The surface covered by this binder was made mostly of loops, with hydrophobic side chains, exposed backbone and several acidic groups, and it extended to a tryptophan-rich tail at the end of the chain. It belonged to our target, a bacterial hydrogenase maturation protease. We began with a 72-residue minibinder that laid two helices across it. All the structures and binding outcomes here came from computation, and none was measured.

The target sequence: MYHAPMTDYAPIRVLGVGNVLTSDDGLGPTVIKHLEAKYTFPEAVEIIEVGTPGLDFTPYLADAALVIVLDAVRAKDAPGSVRIWRDEELLKAPPVARTSPHEPGLREALMATELTDSSPGNIVLIGVVPETLEAGTGLSSTVNAAVSEVEALVLNELENLGEAAIPRSEPQEPDLWWL

The starting binder: MDEREERIWEMLIEANAVSDELTAELQELRDASEDSEDSDDVHELYEASVALNRAIEAIARRLFELSRRRAQ

Here is the predicted structure of the unmutated complex.
Amino acid sequence: MYHAPMTDYAPIRVLGVGNVLTSDDGLGPTVIKHLEAKYTFPEAVEIIEVGTPGLDFTPYLADAALVIVLDAVRAKDAPGSVRIWRDEELLKAPPVARTSPHEPGLREALMATELTDSSPGNIVLIGVVPETLEAGTGLSSTVNAAVSEVEALVLNELENLGEAAIPRSEPQEPDLWWL
Amino acid sequence: MDEREERIWEMLIEANAVSDELTAELQELRDASEDSEDSDDVHELYEASVALNRAIEAIARRLFELSRRRAQ
């Protein structure tokens, strides 16, 4: 059951977070571009390449029914592993170790929405453990192999909400503009 | 992409690498300063470094858009 704001429209937002100039940190944006190339989405669903939002995270979170954040995260699992954190897990027990430069901004933005009673109904972080965060564009082969799994997880979240993505009859090439 | 655009792209890659390192160092400083009287100041430094990283990425995106238009 989602907490919906008192508006005509409570969006679902899928946010691709990360810096495409920093190798596996481009995971979020990469998944977003693949989703855009393969699917169209119901009006309630917004698919957004946010990059490195910092303090600008707050508008993406506020008053949404659900926010799905896609990001590279450091964890004890092997590179390429996919991990999921939900709701209170993000506030009380953040991902282990130094995940990415984006994590502090997300936590701060969530706290800011609580102060203004605009918290998203639910929030989900789908994280992939990077193999490398060296400078340069493009995902390692290890992290690239996880892209389809992250796509599937996003599609399942939307389907469970009755907002299933619709496959394009003619899939497009993903606009990986940094490559 | 012409030679000047290529040089700018290479400069953006290098700038991004330095910016990522700066943000990582400031994140460590902020984590170490959470309970200090300086925590707000350190947080401001960290946020400025994130804004720098975002600006570098924005220039890269806009340079690519310019280059794409010229190739048409």

Each step was compared with the reference, the best design up to that point. Substitutions always refer to the binder.

## Step 1: R61D

We started in helix 2, where Arg61 formed a salt bridge with the target's Glu49 and lay against its Trp177. For R61D, predicted binding was far lower, and we kept the starting design. No reliable pose emerged. Aspartate probably brought a repelling charge toward Glu49 while being too short to cover the tryptophan.

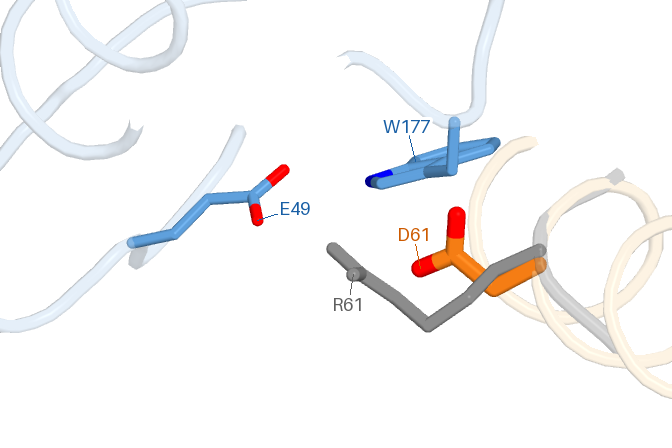
R61D overlaid on the earlier pose near target Glu49 and Trp177, with the old side chain gray, the new one orange and target residues blue. These views use one predicted model apiece and draw its polar contacts as dashes; the text goes by what most predictions agree on, which may be fewer bonds.

## Step 2: F64Y

One turn along, Phe64 also rested on the target's Trp177. The model suggested that F64Y left affinity about where it was, so the reference stayed. Tyrosine kept the packing, and its hydrogen bond to the target's Asp175 apparently added little, perhaps because water is an equally good partner.

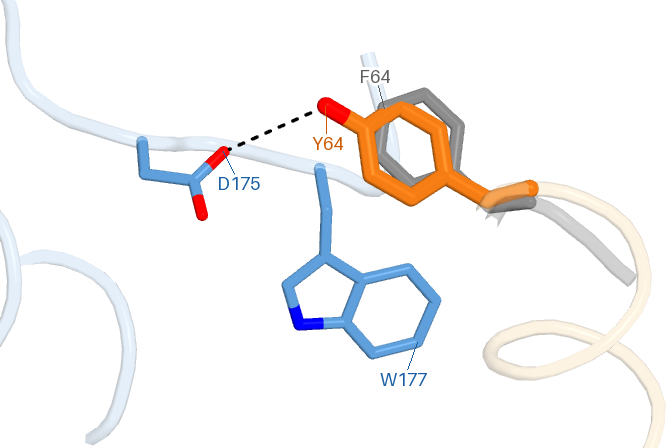
F64Y beside target Asp175 and Trp177.

## Step 3: L12A and R54L

Leu12, in helix 1, only grazed the target's Leu21. Arg54, in helix 2, engaged the target through a hydrogen bond to the Thr52 backbone, packing on Pro53 and a salt bridge with Asp56. The predicted consequence of L12A with R54L was weakened binding, and both were dropped. Ala12 still grazed Leu21, while Leu54 merely leaned on Thr52. The lost polar contacts were a plausible cause, though neither substitution was tested alone.

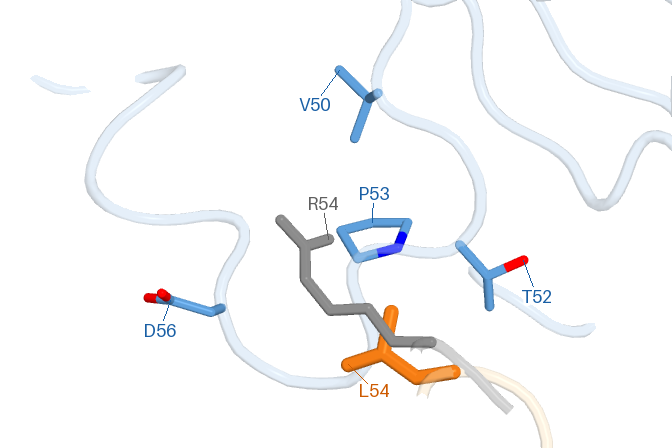
R54L with target Thr52, Pro53 and Asp56.

## Step 4: R54N and R61W

Next came both arginines that paired with the target's Asp56 and Glu49. Modelled binding with R54N and R61W held, and the reference was unchanged. Asn54 packed on target Thr52 and bonded to its backbone, while Trp61 lay on Trp177. The binder's Glu57 also gained contacts with target Asn19 and Val20. The two salt bridges thus seemed dispensable when other contacts could compensate.

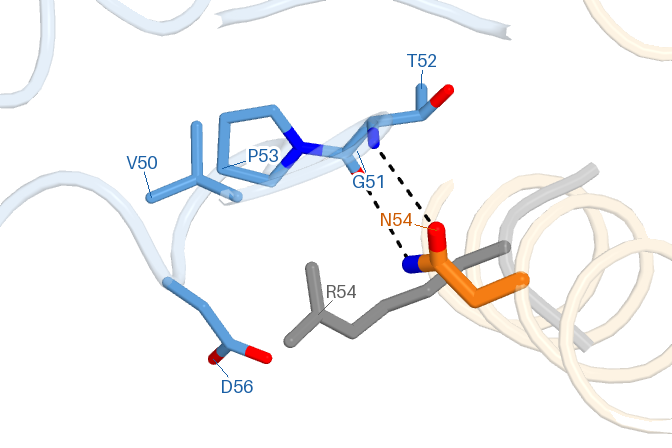
R54N with target Thr52, Pro53 and Asp56.

## Step 5: A17F and E47F

Ala17, in helix 1, brushed the target's Ala135. Glu47, in helix 2, packed on the target's Leu55, close to the like charge of its Glu108. Carrying A17F and E47F, the binder was predicted to bind like the reference, and we moved on without them. Phe17 settled against Ala135, and Phe47 spread over target Leu55, Pro104, Gly105 and Glu108. The contacts did not explain why more packing and less repulsion brought no gain.

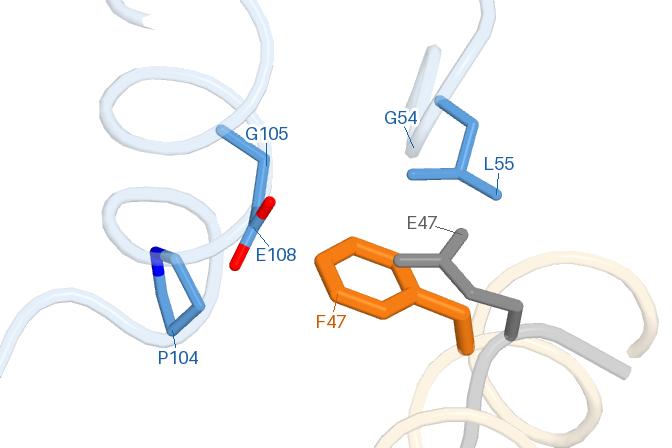
E47F among target Leu55, Pro104, Gly105 and Glu108.

## Step 6: N53H

Asn53, in helix 2, made only slight contact with the target's Thr52. Carrying N53H, the binder formed a weaker predicted interaction than the reference, so asparagine stayed. The model could not place this variant with confidence. Possibly the histidine ring was too bulky so near the target's loops.

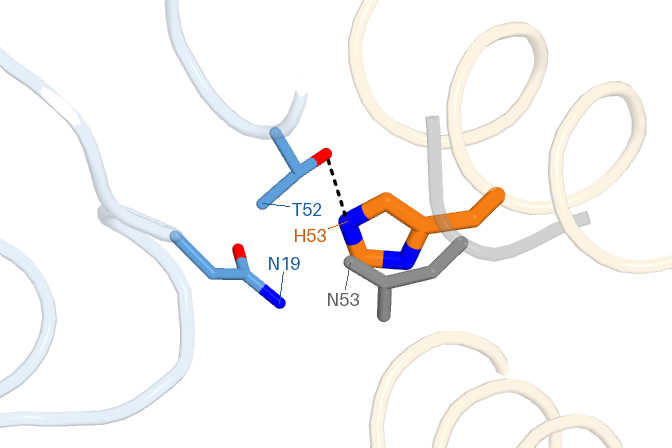
N53H near target Asn19 and Thr52.

## Step 7: R30L

Arg30, in helix 1, lay at the fringe, just reaching the target's Pro104 and Glu108. For R30L, computed binding was steady, and the reference stood. Leucine found no lasting partner, suggesting that this position contributed little.

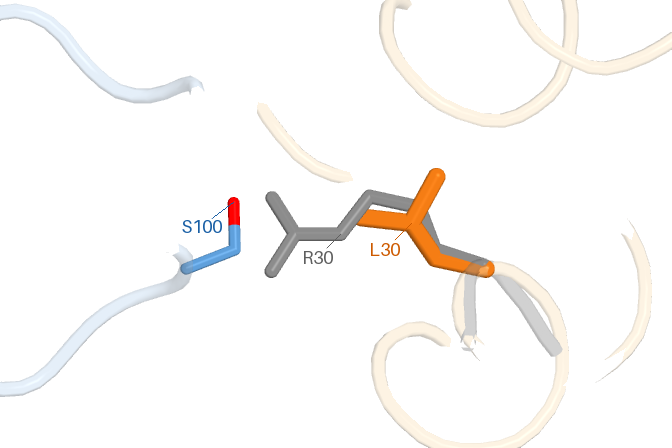
R30L near target Ser100, with the old binder overlaid on the new pose.

## Step 8: A60G

The methyl group of Ala60, in helix 2, sat against the target's Leu21. The model suggested that A60G left affinity lower than before, and we retained alanine. There was no dependable pose to inspect, but glycine would remove that packing and tends to loosen a helix.

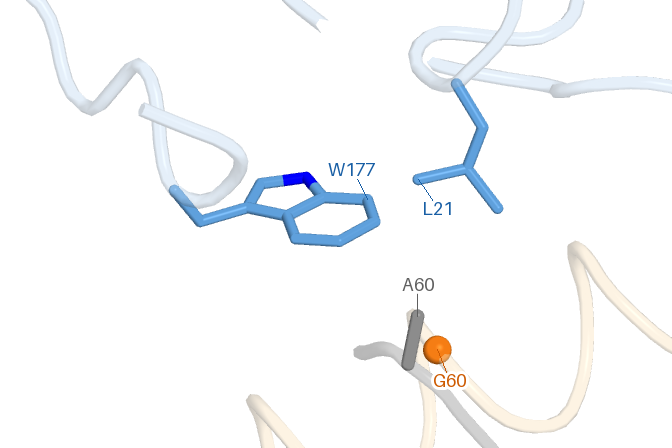
A60G beside target Leu21 and Trp177.

## Step 9: R54K and R61K

We returned to Arg54 and Arg61, still paired with the target's Asp56 and Glu49. The predicted consequence of R54K with R61K was strengthened binding, and this became the reference. Both salt bridges survived, and Lys61 still lay on target Trp177. Lys54 gave up the contacts with target Thr52 and Pro53, while the binder's Glu57 gained packing on target Asn19. The slimmer lysines may have let the helix seat better, but we could not credit either separately.

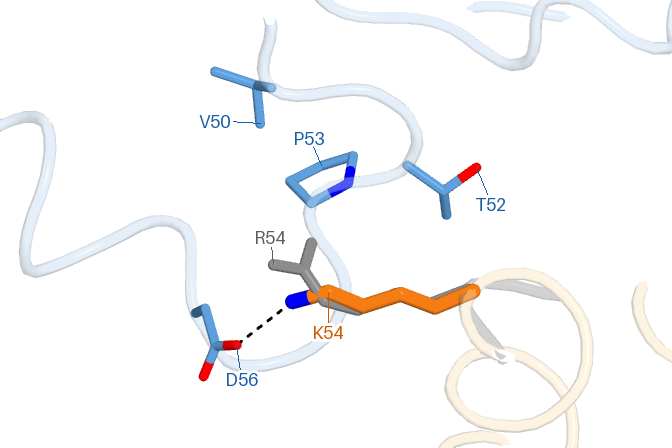
R54K with target Thr52, Pro53 and Asp56.

## Step 10: I13K

Ile13, in helix 1, nestled against the target's Leu21, Ala135 and Gly136. Predicted binding with I13K worsened, and it was set aside. Lysine hardly reached Ala135, and the binder's Trp9 lost its packing on target Trp178, although its Tyr46 gained contact with target Pro104. A charged side chain probably suited this nonpolar patch poorly.

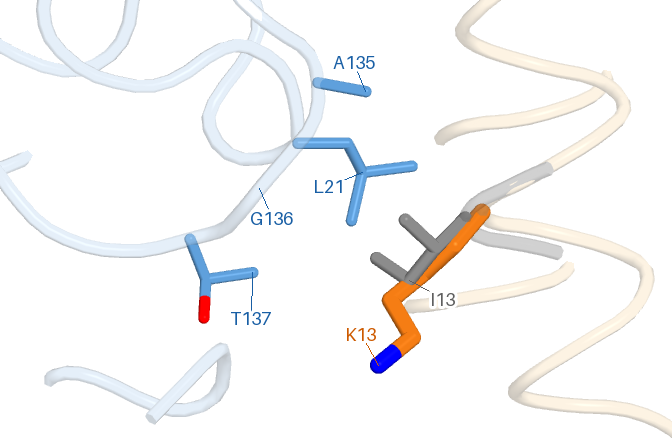
I13K near target Leu21, Ala135 and Gly136.

## Step 11: E57D

Glu57, in helix 2, packed on the target's Asn19 and Thr52 and hydrogen-bonded to the latter's side chain and backbone. Carrying E57D, the binder was expected to bind far worse than the reference, which we kept. No convincing pose was found. One methylene shorter, aspartate may have held a charge in the interface without reaching the partners that offset its cost.

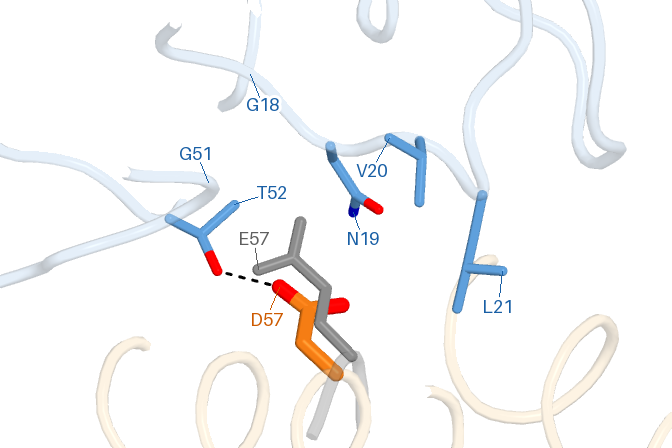
E57D among target Asn19, Leu21 and Thr52.

## Step 12: D20H

Asp20, in helix 1, hydrogen-bonded to the target's Thr22. Carrying D20H, the binder made a weaker modelled interaction than the reference, so aspartate remained. Histidine only packed on Thr22, and the pose shifted. The binder's Asn16 lost its own bond to Thr22, and its Trp9 moved from target Leu21 and Trp178 to Trp177. The small polar network around Thr22 probably held helix 1 in register.

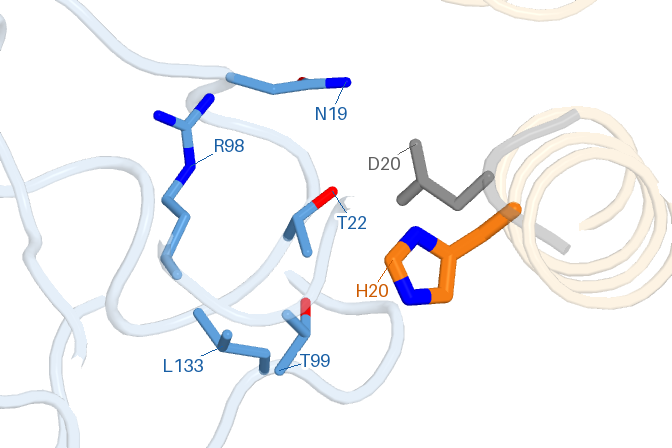
D20H near target Asn19, Thr22 and Arg98.

## Step 13: R68Y

Arg68, late in helix 2, formed a salt bridge with the target's Asp175. For R68Y, predicted binding was lower, and arginine stayed. Tyrosine made no stable contact, so the bridge was apparently lost with nothing in return.

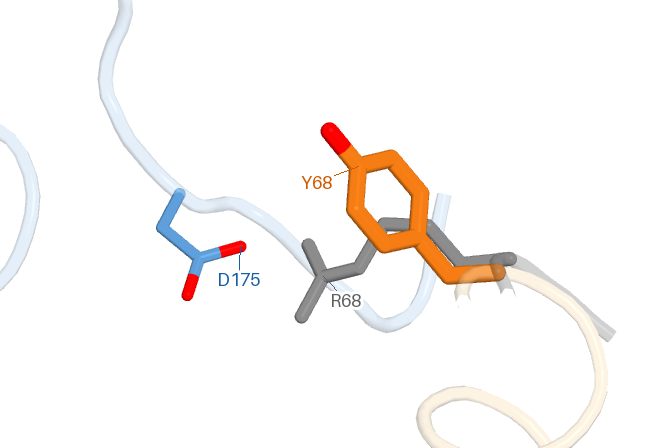
R68Y beside target Asp175.

## Step 14: E57L

We came back to Glu57, with its packing on the target's Asn19 and hydrogen bonds to its Thr52. The model suggested that E57L left affinity higher than before, making this the new reference. Leucine packed against target Leu21, Gly51 and Trp177. Filling this hydrophobic hollow without burying a charge seemed to be worth more than the hydrogen bonds.

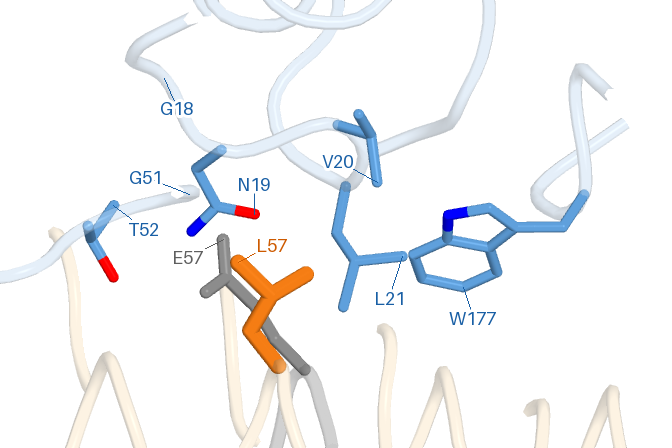
E57L among target Leu21, Gly51, Thr52 and Trp177.

## Step 15: D20Y and L57I

Asp20 was bonded to the target's Thr22, and Leu57 now sat against its Leu21, Gly51 and Trp177. The computed consequence of D20Y with L57I was greatly weakened binding, and neither was kept. The pose was too uncertain to read. Tyrosine may have disturbed the Thr22 network as histidine did, or isoleucine, branched near the backbone, may have fitted badly; the pair could not tell us which.

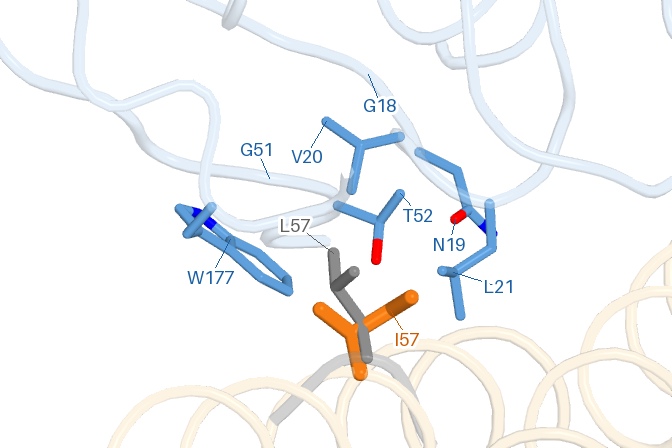
L57I overlaid on the earlier pose, near target Leu21, Gly51 and Trp177.

## Step 16: F64K

Phe64 still rested on the target's Trp177. Predicted binding with F64K improved, and we carried it forward. Lysine kept that packing and hydrogen-bonded to the backbone of Leu179, the target's last residue, although the binder's Ala60 lost contact with Trp177. A flexible, positive side chain probably suited this acidic tail better than either aromatic ring.

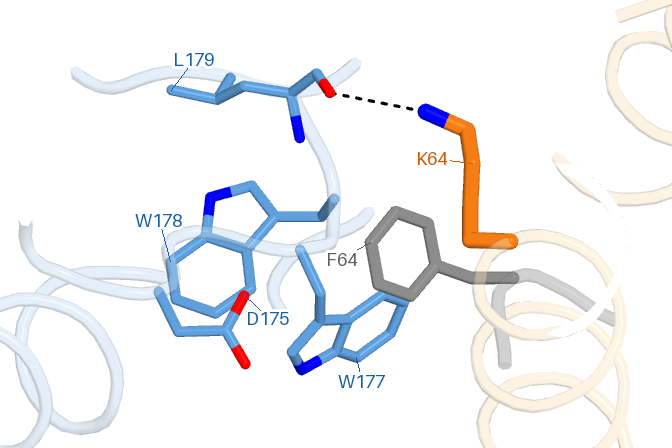
F64K with target Asp175, Trp177 and Leu179.

## What the predictions favored

The best design combined R54K, E57L, R61K and F64K. It had a confidently modelled interface and was predicted to bind far better than the start.

The final binder: MDEREERIWEMLIEANAVSDELTAELQELRDASEDSEDSDDVHELYEASVALNKAILAIAKRLKELSRRRAQ

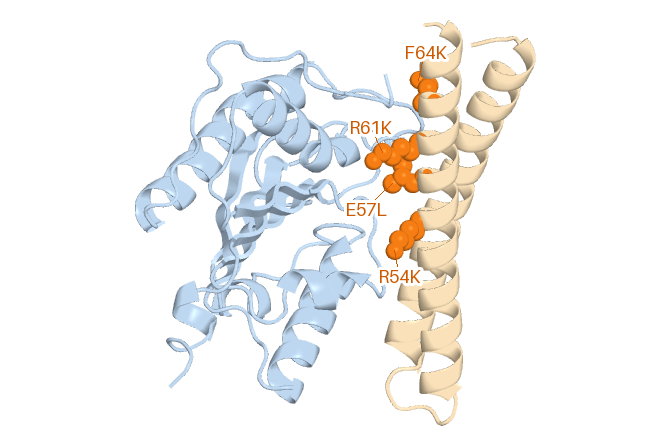
The final complex, with the target pale blue, the binder pale orange and side chains that differ from the start as orange spheres.

The predictions favored a hydrophobic center around the target's Leu21 and Trp177, covered by the binder's Ile13, Leu57 and Ala60, with Trp9 reaching target Trp178. Beside it, they favored small polar side chains: the binder's Asn16, Asp20 and Asn53, which in the final model hydrogen-bonded to the target's Asn19, Thr22 and Thr52 among them.

Along helix 2, they favored long, positive side chains. Lys54, Lys61 and Arg68 paired with the target's Asp56, Glu49 and Asp175, while Lys64 lay on its Trp177 and reached the end of the tail.

They disfavored aspartate at binder position 57 or 61, lysine at 13, glycine at 60, and rings at 20, 53 or 68. Extra hydrophobic bulk at 17 and 47, tried together, earned no predicted gain.